# Designing a nanobody against glycine cleavage system H protein

The target is glycine cleavage system H protein from Crossiella.

Target sequence: MFVDFQTLRFTRDHTWVRHRGDTLRVGLTDVLTRGLTDLVEVGLPPLGGDVHLLAPCGFLATRTWFGDLFAPMSGLVVERNERLFDDPGLIVRDPYDTGWLFEIRTTGDPLLDTLDGADYLELVSQVP

Starting nanobody, numbered sequentially along the chain: DVQLVESGGGLVQPGGSLRLSCAASGFTISKYNMGWFRQAPGKEREFIGAIFVIGGSTYYEVSEKGRFTISRDNSKNTLYLQMNSLRPEDTAVYYCAAQDSRRLASGELYWGQGTLVTVSS

Co-folded model of the target and the binder:
Amino acid sequence: MFVDFQTLRFTRDHTWVRHRGDTLRVGLTDVLTRGLTDLVEVGLPPLGGDVHLLAPCGFLATRTWFGDLFAPMSGLVVERNERLFDDPGLIVRDPYDTGWLFEIRTTGDPLLDTLDGADYLELVSQVP
Amino acid sequence: DVQLVESGGGLVQPGGSLRLSCAASGFTISKYNMGWFRQAPGKEREFIGAIFVIGGSTYYEVSEKGRFTISRDNSKNTLYLQMNSLRPEDTAVYYCAAQDSRRLASGELYWGQGTLVTVSS
Repeated sequence: MFVDFQTLRFTRDHTWVRHRGDTLRVGLTDVLTRGLTDLVEVGLPPLGGDVHLLAPCGFLATRTWFGDLFAPMSGLVVERNERLFDDPGLIVRDPYDTGWLFEIRTTGDPLLDTLDGADYLELVSQVP
Repeated sequence: DVQLVESGGGLVQPGGSLRLSCAASGFTISKYNMGWFRQAPGKEREFIGAIFVIGGSTYYEVSEKGRFTISRDNSKNTLYLQMNSLRPEDTAVYYCAAQDSRRLASGELYWGQGTLVTVSS
């Protein structure tokens, strides 16, 4: 899958945001998901609930680790990827398409503290 | 000094119940994400479930049907794992884990030493 980073916004918590009409779709970047090969569960914010910029809104769990899922912006959750409850591995296998997490509708200031693709690539660049 | 000490393990018959405790010191458990893992002999460690500071209680039971319940008593600074309807395949070393819930999402886990649960068949 080719990913056009110019059409996405990113956070330092390794989330991406894509516009979908009146809503914003949220997922995790392959930089983060590369380390989640044994992902066993994901907790998503409730449908119809509020999420808050840079606040915990869910969780990720692997066989050996757990951690918070952070919201990239404030808004109302209008869609969730229900496939993840039976197949959380989609997040790792296809992070930018079928592995999306949830969609939100925002009515306030959008996308504060987000990065464009160039700035995100600079943030995550490293040589193993 | 952050320490986690699990206790309450032992030998139990199939179908029985057991409550594990994880006494924490050096931090206040209400400010940390807390969870349980287990590792059976010869197997990989696996996640059981966790309680997160924000968003309420959450747990996941691998190959289980809601037999396990995670809870905490903040006044005793202790995390619990209640295990019911135990089976021989639940035999494992059970580990408590704690995570400082900070904006850096990849926070490392602090681990206890583990407590052995044996379900005899």

All structures and binding outcomes here are computed predictions, not measurements.

1. The first mutant changes binder Gln99 to His in CDR3. The glutamine rests against target Phe66 and hydrogen-bonds to its backbone. Adding this change should make binding weaker, so the starting design remains the parent. His99 touches target Phe66 and Gly67 without that hydrogen bond, and its rigid ring may fit poorly among its present neighbours.

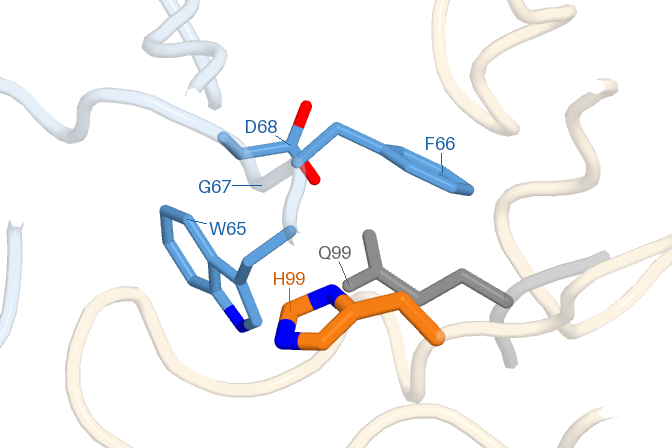
Gln99 to His, with the old side chain gray, the new one orange, and target Trp65, Phe66, Gly67 and Asp68 blue. The close-ups each come from a single predicted structure, whose polar contacts are dashed; the description keeps to bonds found in a majority of the models.

2. This mutant changes Ala50 to Ser, Arg102 to Gly and Leu109 to Tyr. Ala50 touches target Phe66, Leu109 touches target Trp65 and Phe66, and Arg102 has no lasting partner. Once these are made, the binder is predicted to grip far more loosely than the parent, which stays. No dependable placement emerges. Adding hydroxyl groups and bulk around the target's aromatic rings may spoil the fit, but no change is isolated.

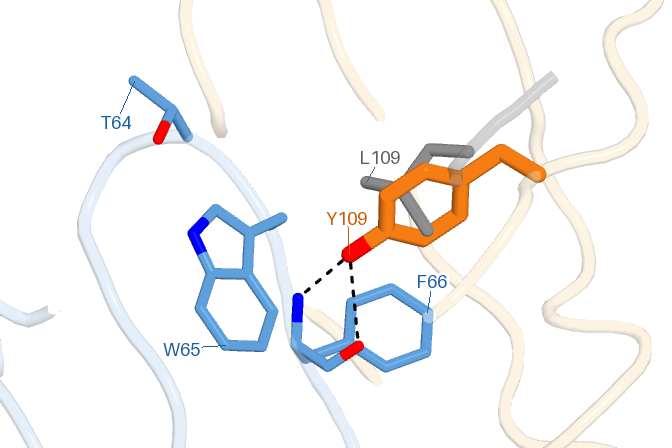
Leu109 to Tyr, beside target Thr64, Trp65 and Phe66.

3. In CDR3, Ser101 goes to Met, Arg102 to Phe and Ala105 to Ile. Ser101 grazes target Asp68, Ala105 grazes target Asp13 and Phe70, and Arg102 makes no regular contact. As a result, much predicted affinity is lost, and the changes are dropped. The binder cannot be placed reliably, perhaps because three large hydrophobic side chains reshape the loop.

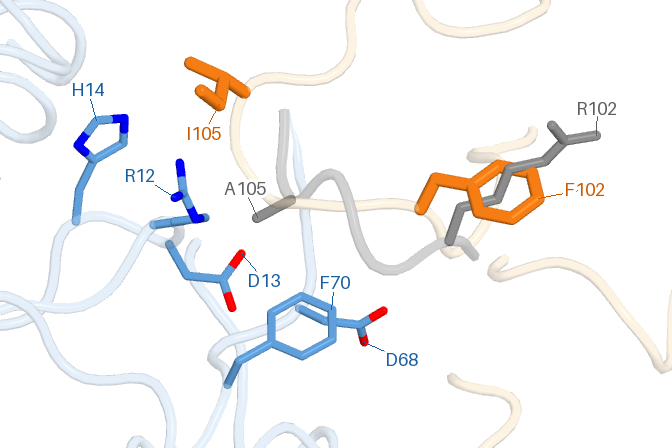
Ala105 to Ile and Arg102 to Phe, overlaid on the parent's pose near target Arg12, Asp13, His14, Asp68 and Phe70.

4. Ala105 to Gly removes the methyl group from the residue skimming target Asp13 and Phe70. This should leave binding about the same, and the parent is kept. Gly105 brushes target Leu32 and Trp65 instead. Binder Leu104 gains target Phe70, while binder Phe47 and Ala97 lose target Val40 and Phe66, respectively, so gains and losses may cancel.

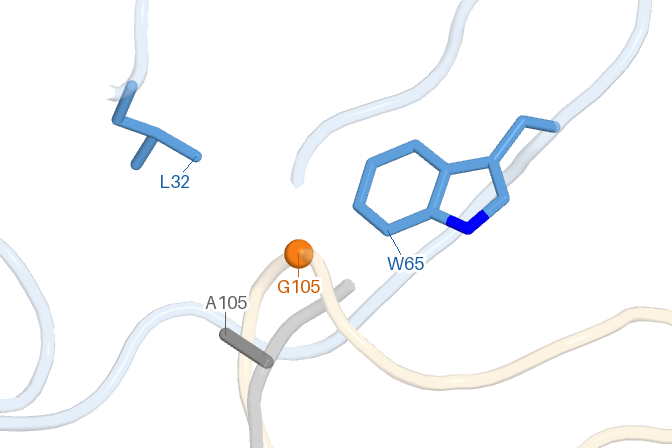
Ala105 to Gly near target Leu32 and Trp65, with the parent overlaid on the mutant's pose.

5. Next come Ile54 to Val, Leu104 to His and Gly107 to Leu. Ile54, in CDR2, touches target Pro56, Leu104 has no settled contact, and the Gly107 backbone hydrogen-bonds to target Trp65. With these made, the binder is expected to grip more tightly, and it becomes the parent. Val54 keeps the proline contact, His104 stays unengaged, and Leu107 lies against target Gly35 and Trp65. Binder Ser106 takes over the backbone bond to that tryptophan, while binder Gln99 loses its bond to target Phe66. The added nonpolar packing plausibly helps, though the three changes cannot be separated.

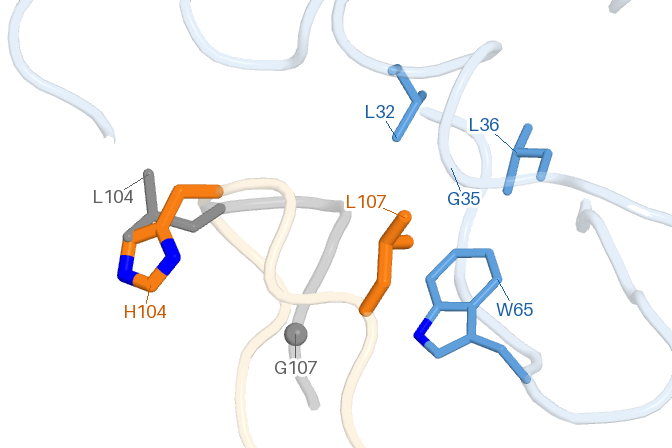
Gly107 to Leu and Leu104 to His, with target Leu32, Gly35, Leu36 and Trp65, shown in the mutant's pose.

6. This mutant combines Asn33 to Gln, Arg103 to Asn and Glu108 to Asp. Asn33, in CDR1, touches target Phe66 and hydrogen-bonds to target Asp68; the other two only brush target Asp13 and Trp65, respectively. The result is a large loss of computed affinity, so the parent stands. There is no trustworthy complex to inspect, but glutamine may be too long for position 33.

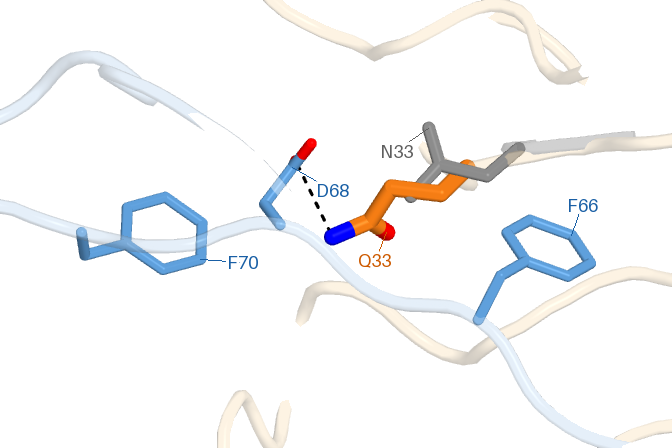
Asn33 to Gln, beside target Phe66, Asp68 and Phe70.

7. Gln99 to His is tried on the current parent, where the glutamine simply leans on target Phe66. Adding it should weaken binding, and it is not kept. His99 touches target Trp65, Phe66 and Gly67, but binder Ser106 loses its backbone bond to the tryptophan. In this setting, making room for the ring may disturb the rest of CDR3.

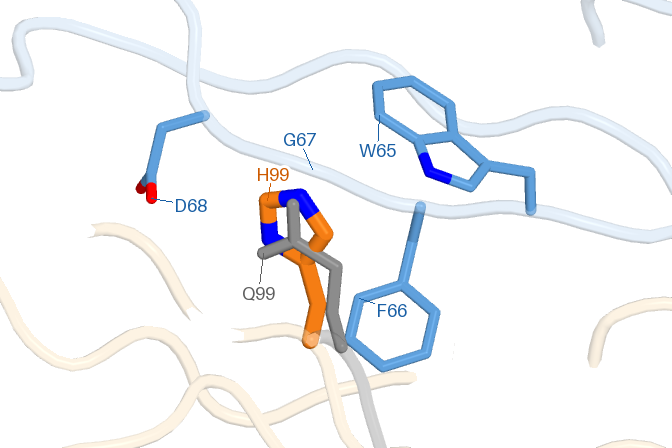
Gln99 to His, with target Trp65, Phe66, Gly67 and Asp68.

8. Here Phe52 goes to Gln, Val54 to Trp and Leu109 to Gln. On the target, the phenylalanine covers Phe59, Phe66 and Gly67, the valine meets Pro56, and the leucine meets Trp65 and Phe66. Once changed, the binder is predicted to hold more loosely than the parent, which is retained. Gln52 hydrogen-bonds to target Asp68 and the Gly58 backbone, Gln109 bonds to the target's Phe66 backbone, and Trp54 stays on the proline. However, binder positions 47 and 52 both leave target Phe66. New polar bonds may not repay that lost packing, since polar groups must first shed water.

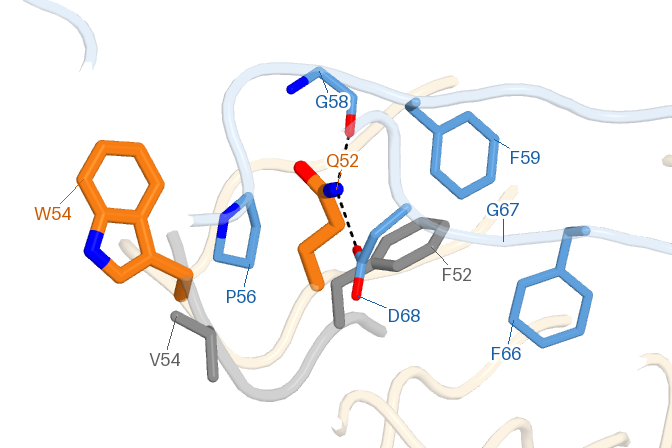
Phe52 to Gln and Val54 to Trp, near target Pro56, Gly58, Phe59, Phe66 and Asp68.

9. Asn33 to Ser shortens the residue that touches target Phe66 and bonds to target Asp68. As a result, predicted affinity is gained, and this mutant becomes the parent. Ser33 keeps both interactions. Binder Ser101 now also bonds to the aspartate, and binder Val54 and Ala97 reach target Cys57 and Phe66, respectively, although some other contacts lapse. The smaller side chain probably lets neighbouring loops settle more favourably.

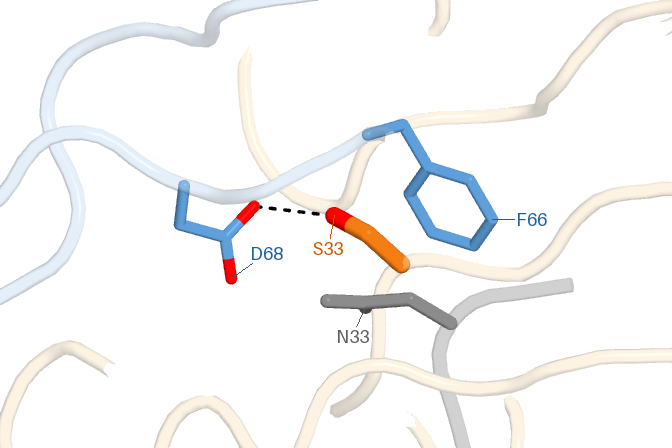
Asn33 to Ser, beside target Phe66 and Asp68.

10. This mutant changes Met34 to Ile, Gln99 to His and Ala105 to Gly. Met34 grazes target Phe66, and Gln99 now lies against target Gly67 and Asp68. Ala105 touches target Asp13 and Phe70, with a backbone bond to the aspartate. Adding all three should make binding tighter, and they are carried forward. His99 spans target Phe66, Gly67, Asp68 and Phe70, hydrogen-bonding to both the backbone and side chain of Asp68. The Gly105 backbone bonds to target Asp13 and His14, while Ile34 remains marginal. Histidine fares poorly in mutants 1 and 7, so binder Ser33 or the accompanying changes may be what lets it fit here.

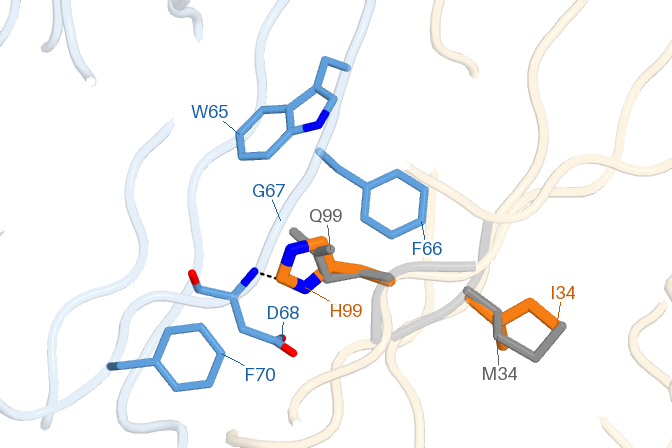
Gln99 to His and Met34 to Ile, with target Trp65, Phe66, Gly67, Asp68 and Phe70.

11. Next, Ile34 goes to Trp, Ser101 to Phe and Gly105 to Asn. Ile34 scarcely reaches target Phe66, Ser101 touches target Phe70, and Gly105 bonds to target Asp13 and His14. With these made, the modelled grip is far looser than the parent's, and they are discarded. Trp34 remains marginal, Phe101 has no stable partner, and Asn105 meets target Asp13 and Leu32 without the His14 bond. Binder His104 also loses its bond to target Asp13, suggesting that extra bulk displaces CDR3.

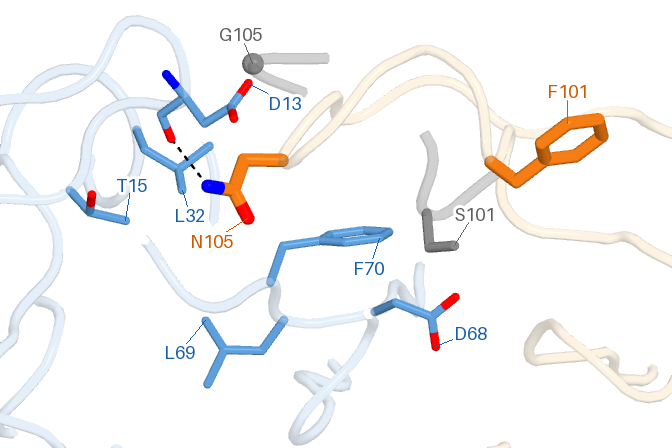
Gly105 to Asn and Ser101 to Phe, near target Asp13, Leu32, Asp68 and Phe70, shown in the mutant's pose.

12. Ser57 to Thr alters a CDR2 residue with no persistent target contact. Predicted affinity is neither gained nor lost, and the parent stays. Binder Phe47 and Tyr59 pick up target Thr64 and Ala61, respectively, but Thr57 itself remains unengaged, which may be why its methyl group matters little.

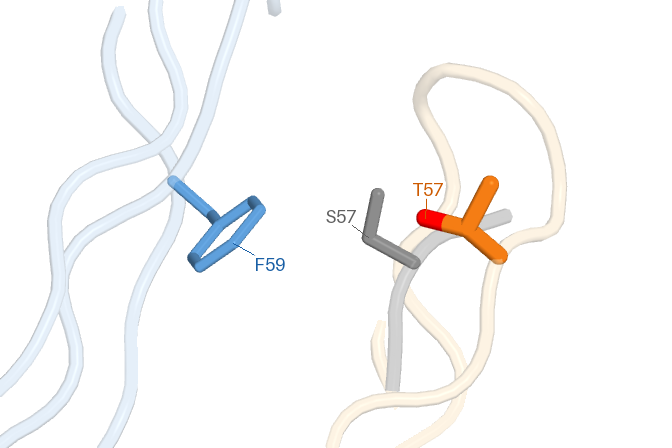
Ser57 to Thr, near target Phe59.

13. Within CDR2, Ala50 goes to Val, Val53 to Asn and Ser57 to Phe. Ala50 sits against target Phe66, Val53 skims target Pro56 and Asp68, and Ser57 lacks a partner. Adding these should make binding much weaker, so none is kept. Val50 and Asn53 retain the old contacts and Phe57 gains target Phe59, while binder Glu44 and Phe47 lose target Thr64 and Ala61, respectively. Valine may crowd target Phe66, but the contacts do not explain so large a drop.

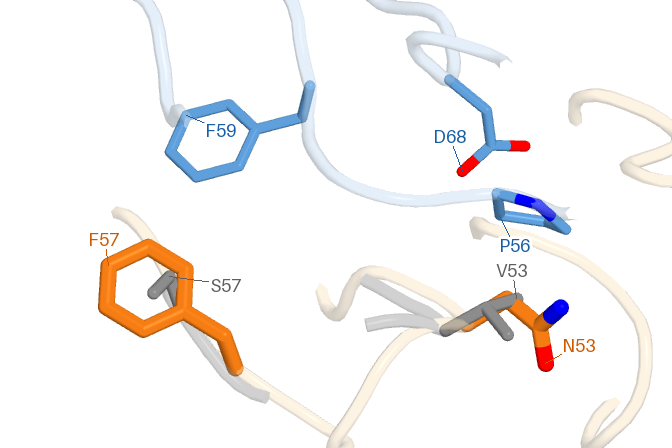
Val53 to Asn and Ser57 to Phe, with target Pro56, Phe59 and Asp68.

14. Ile29 to Val trims a CDR1 residue that lies away from the target. Once it is made, the binder is expected to grip about as tightly as the parent, which is retained. No contacts shift, as suits a conservative change outside the interface.

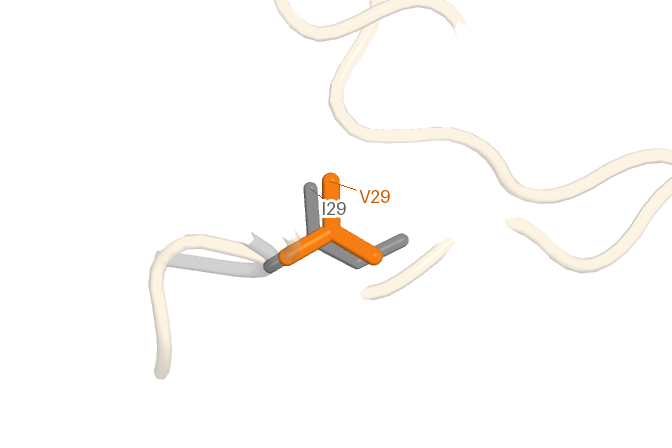
Ile29 to Val, with no target residue near enough to draw.

15. This mutant changes binder Gly35 to Phe, Ser101 to Pro and His104 to Asn. The glycine grazes target Phe66, and Ser101 touches target Phe70. His104 lies against target Asp13, Leu54 and Phe70, hydrogen-bonding to the aspartate. As a result of the changes, computed affinity falls sharply, and the parent stands. No reliable arrangement is found. The new ring could crowd target Phe66, proline could distort CDR3, or asparagine could fall short of the histidine's partners.

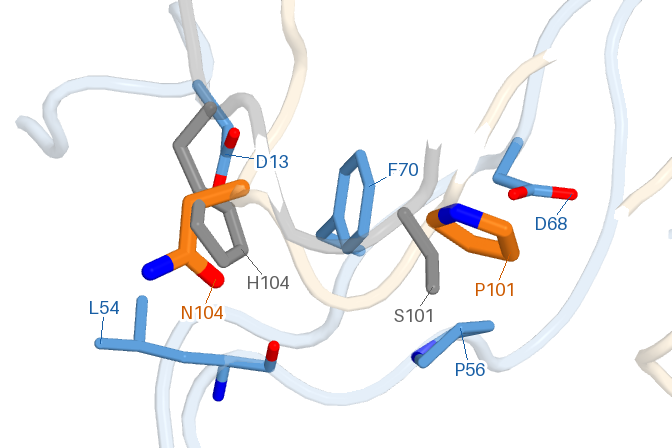
His104 to Asn and Ser101 to Pro, overlaid on the parent's pose near target Asp13, Leu54, Pro56, Asp68 and Phe70.

16. Thr58 to Ile replaces a CDR2 residue that has no consistent target contact in this parent. Adding it should make binding essentially no different, and it is not adopted. Binder Phe47 and Glu61 gain target Thr64 and Val40, respectively, but Ile58 finds no partner, so its extra nonpolar surface probably goes unused.

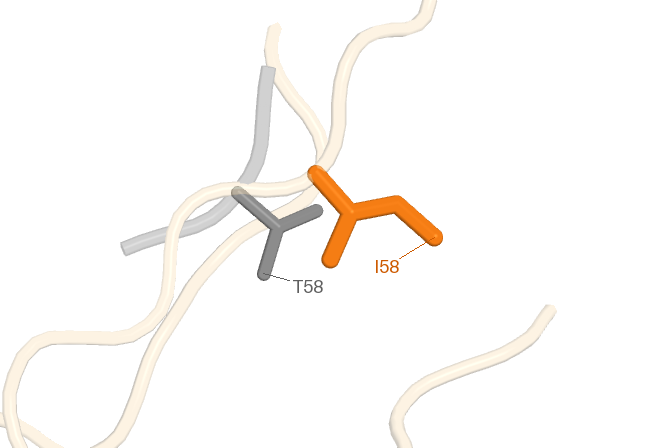
Thr58 to Ile, with no target residue within drawing distance.

The best design is mutant 10, predicted to bind far better than the starting nanobody. It carries Asn33 to Ser, Met34 to Ile, Ile54 to Val, Gln99 to His, Leu104 to His, Ala105 to Gly and Gly107 to Leu.

Final sequence: DVQLVESGGGLVQPGGSLRLSCAASGFTISKYSIGWFRQAPGKEREFIGAIFVVGGSTYYEVSEKGRFTISRDNSKNTLYLQMNSLRPEDTAVYYCAAHDSRRHGSLELYWGQGTLVTVSS

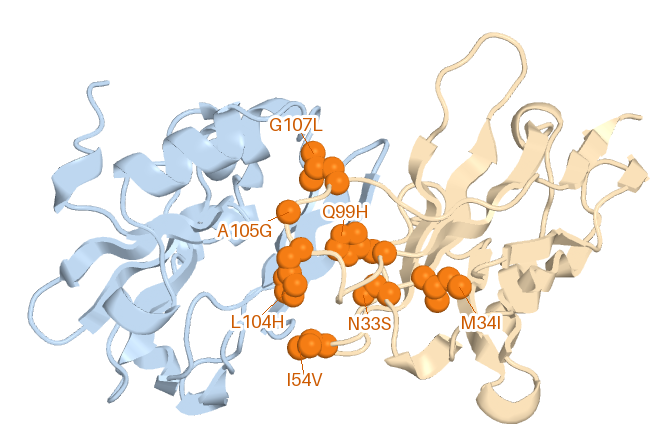
The whole final complex, with the target pale blue, the binder pale orange and side chains that differ from the start as orange spheres.

The predictions favour a binder that surrounds target Trp65 and Phe66 with nonpolar side chains. Binder Phe37 and Phe47, both in the framework, join Phe52, Leu107, Leu109 and a small Ala50 in doing this. At the edges, binder Val54 meets target Pro56 and Cys57, while target Arg63 takes a salt bridge from binder Glu44 and a backbone bond from binder Phe47.

For the target's acidic residues, they favour well-placed hydrogen bonds. Binder Ser33 and His99 engage target Asp68, though that histidine succeeds only in the company of Ser33, Ile34 and Gly105. Binder His104 and the Gly105 backbone engage target Asp13, and a small Ser101 rests on target Phe70.

The predictions disfavour mutants that add bulk at binder positions 33, 35, 50, 101 or 105, or polar groups at 50, 52 or 109, although each warning comes from combined changes. Modest changes at the unengaged positions 29, 57 and 58 offer no clear predicted gain.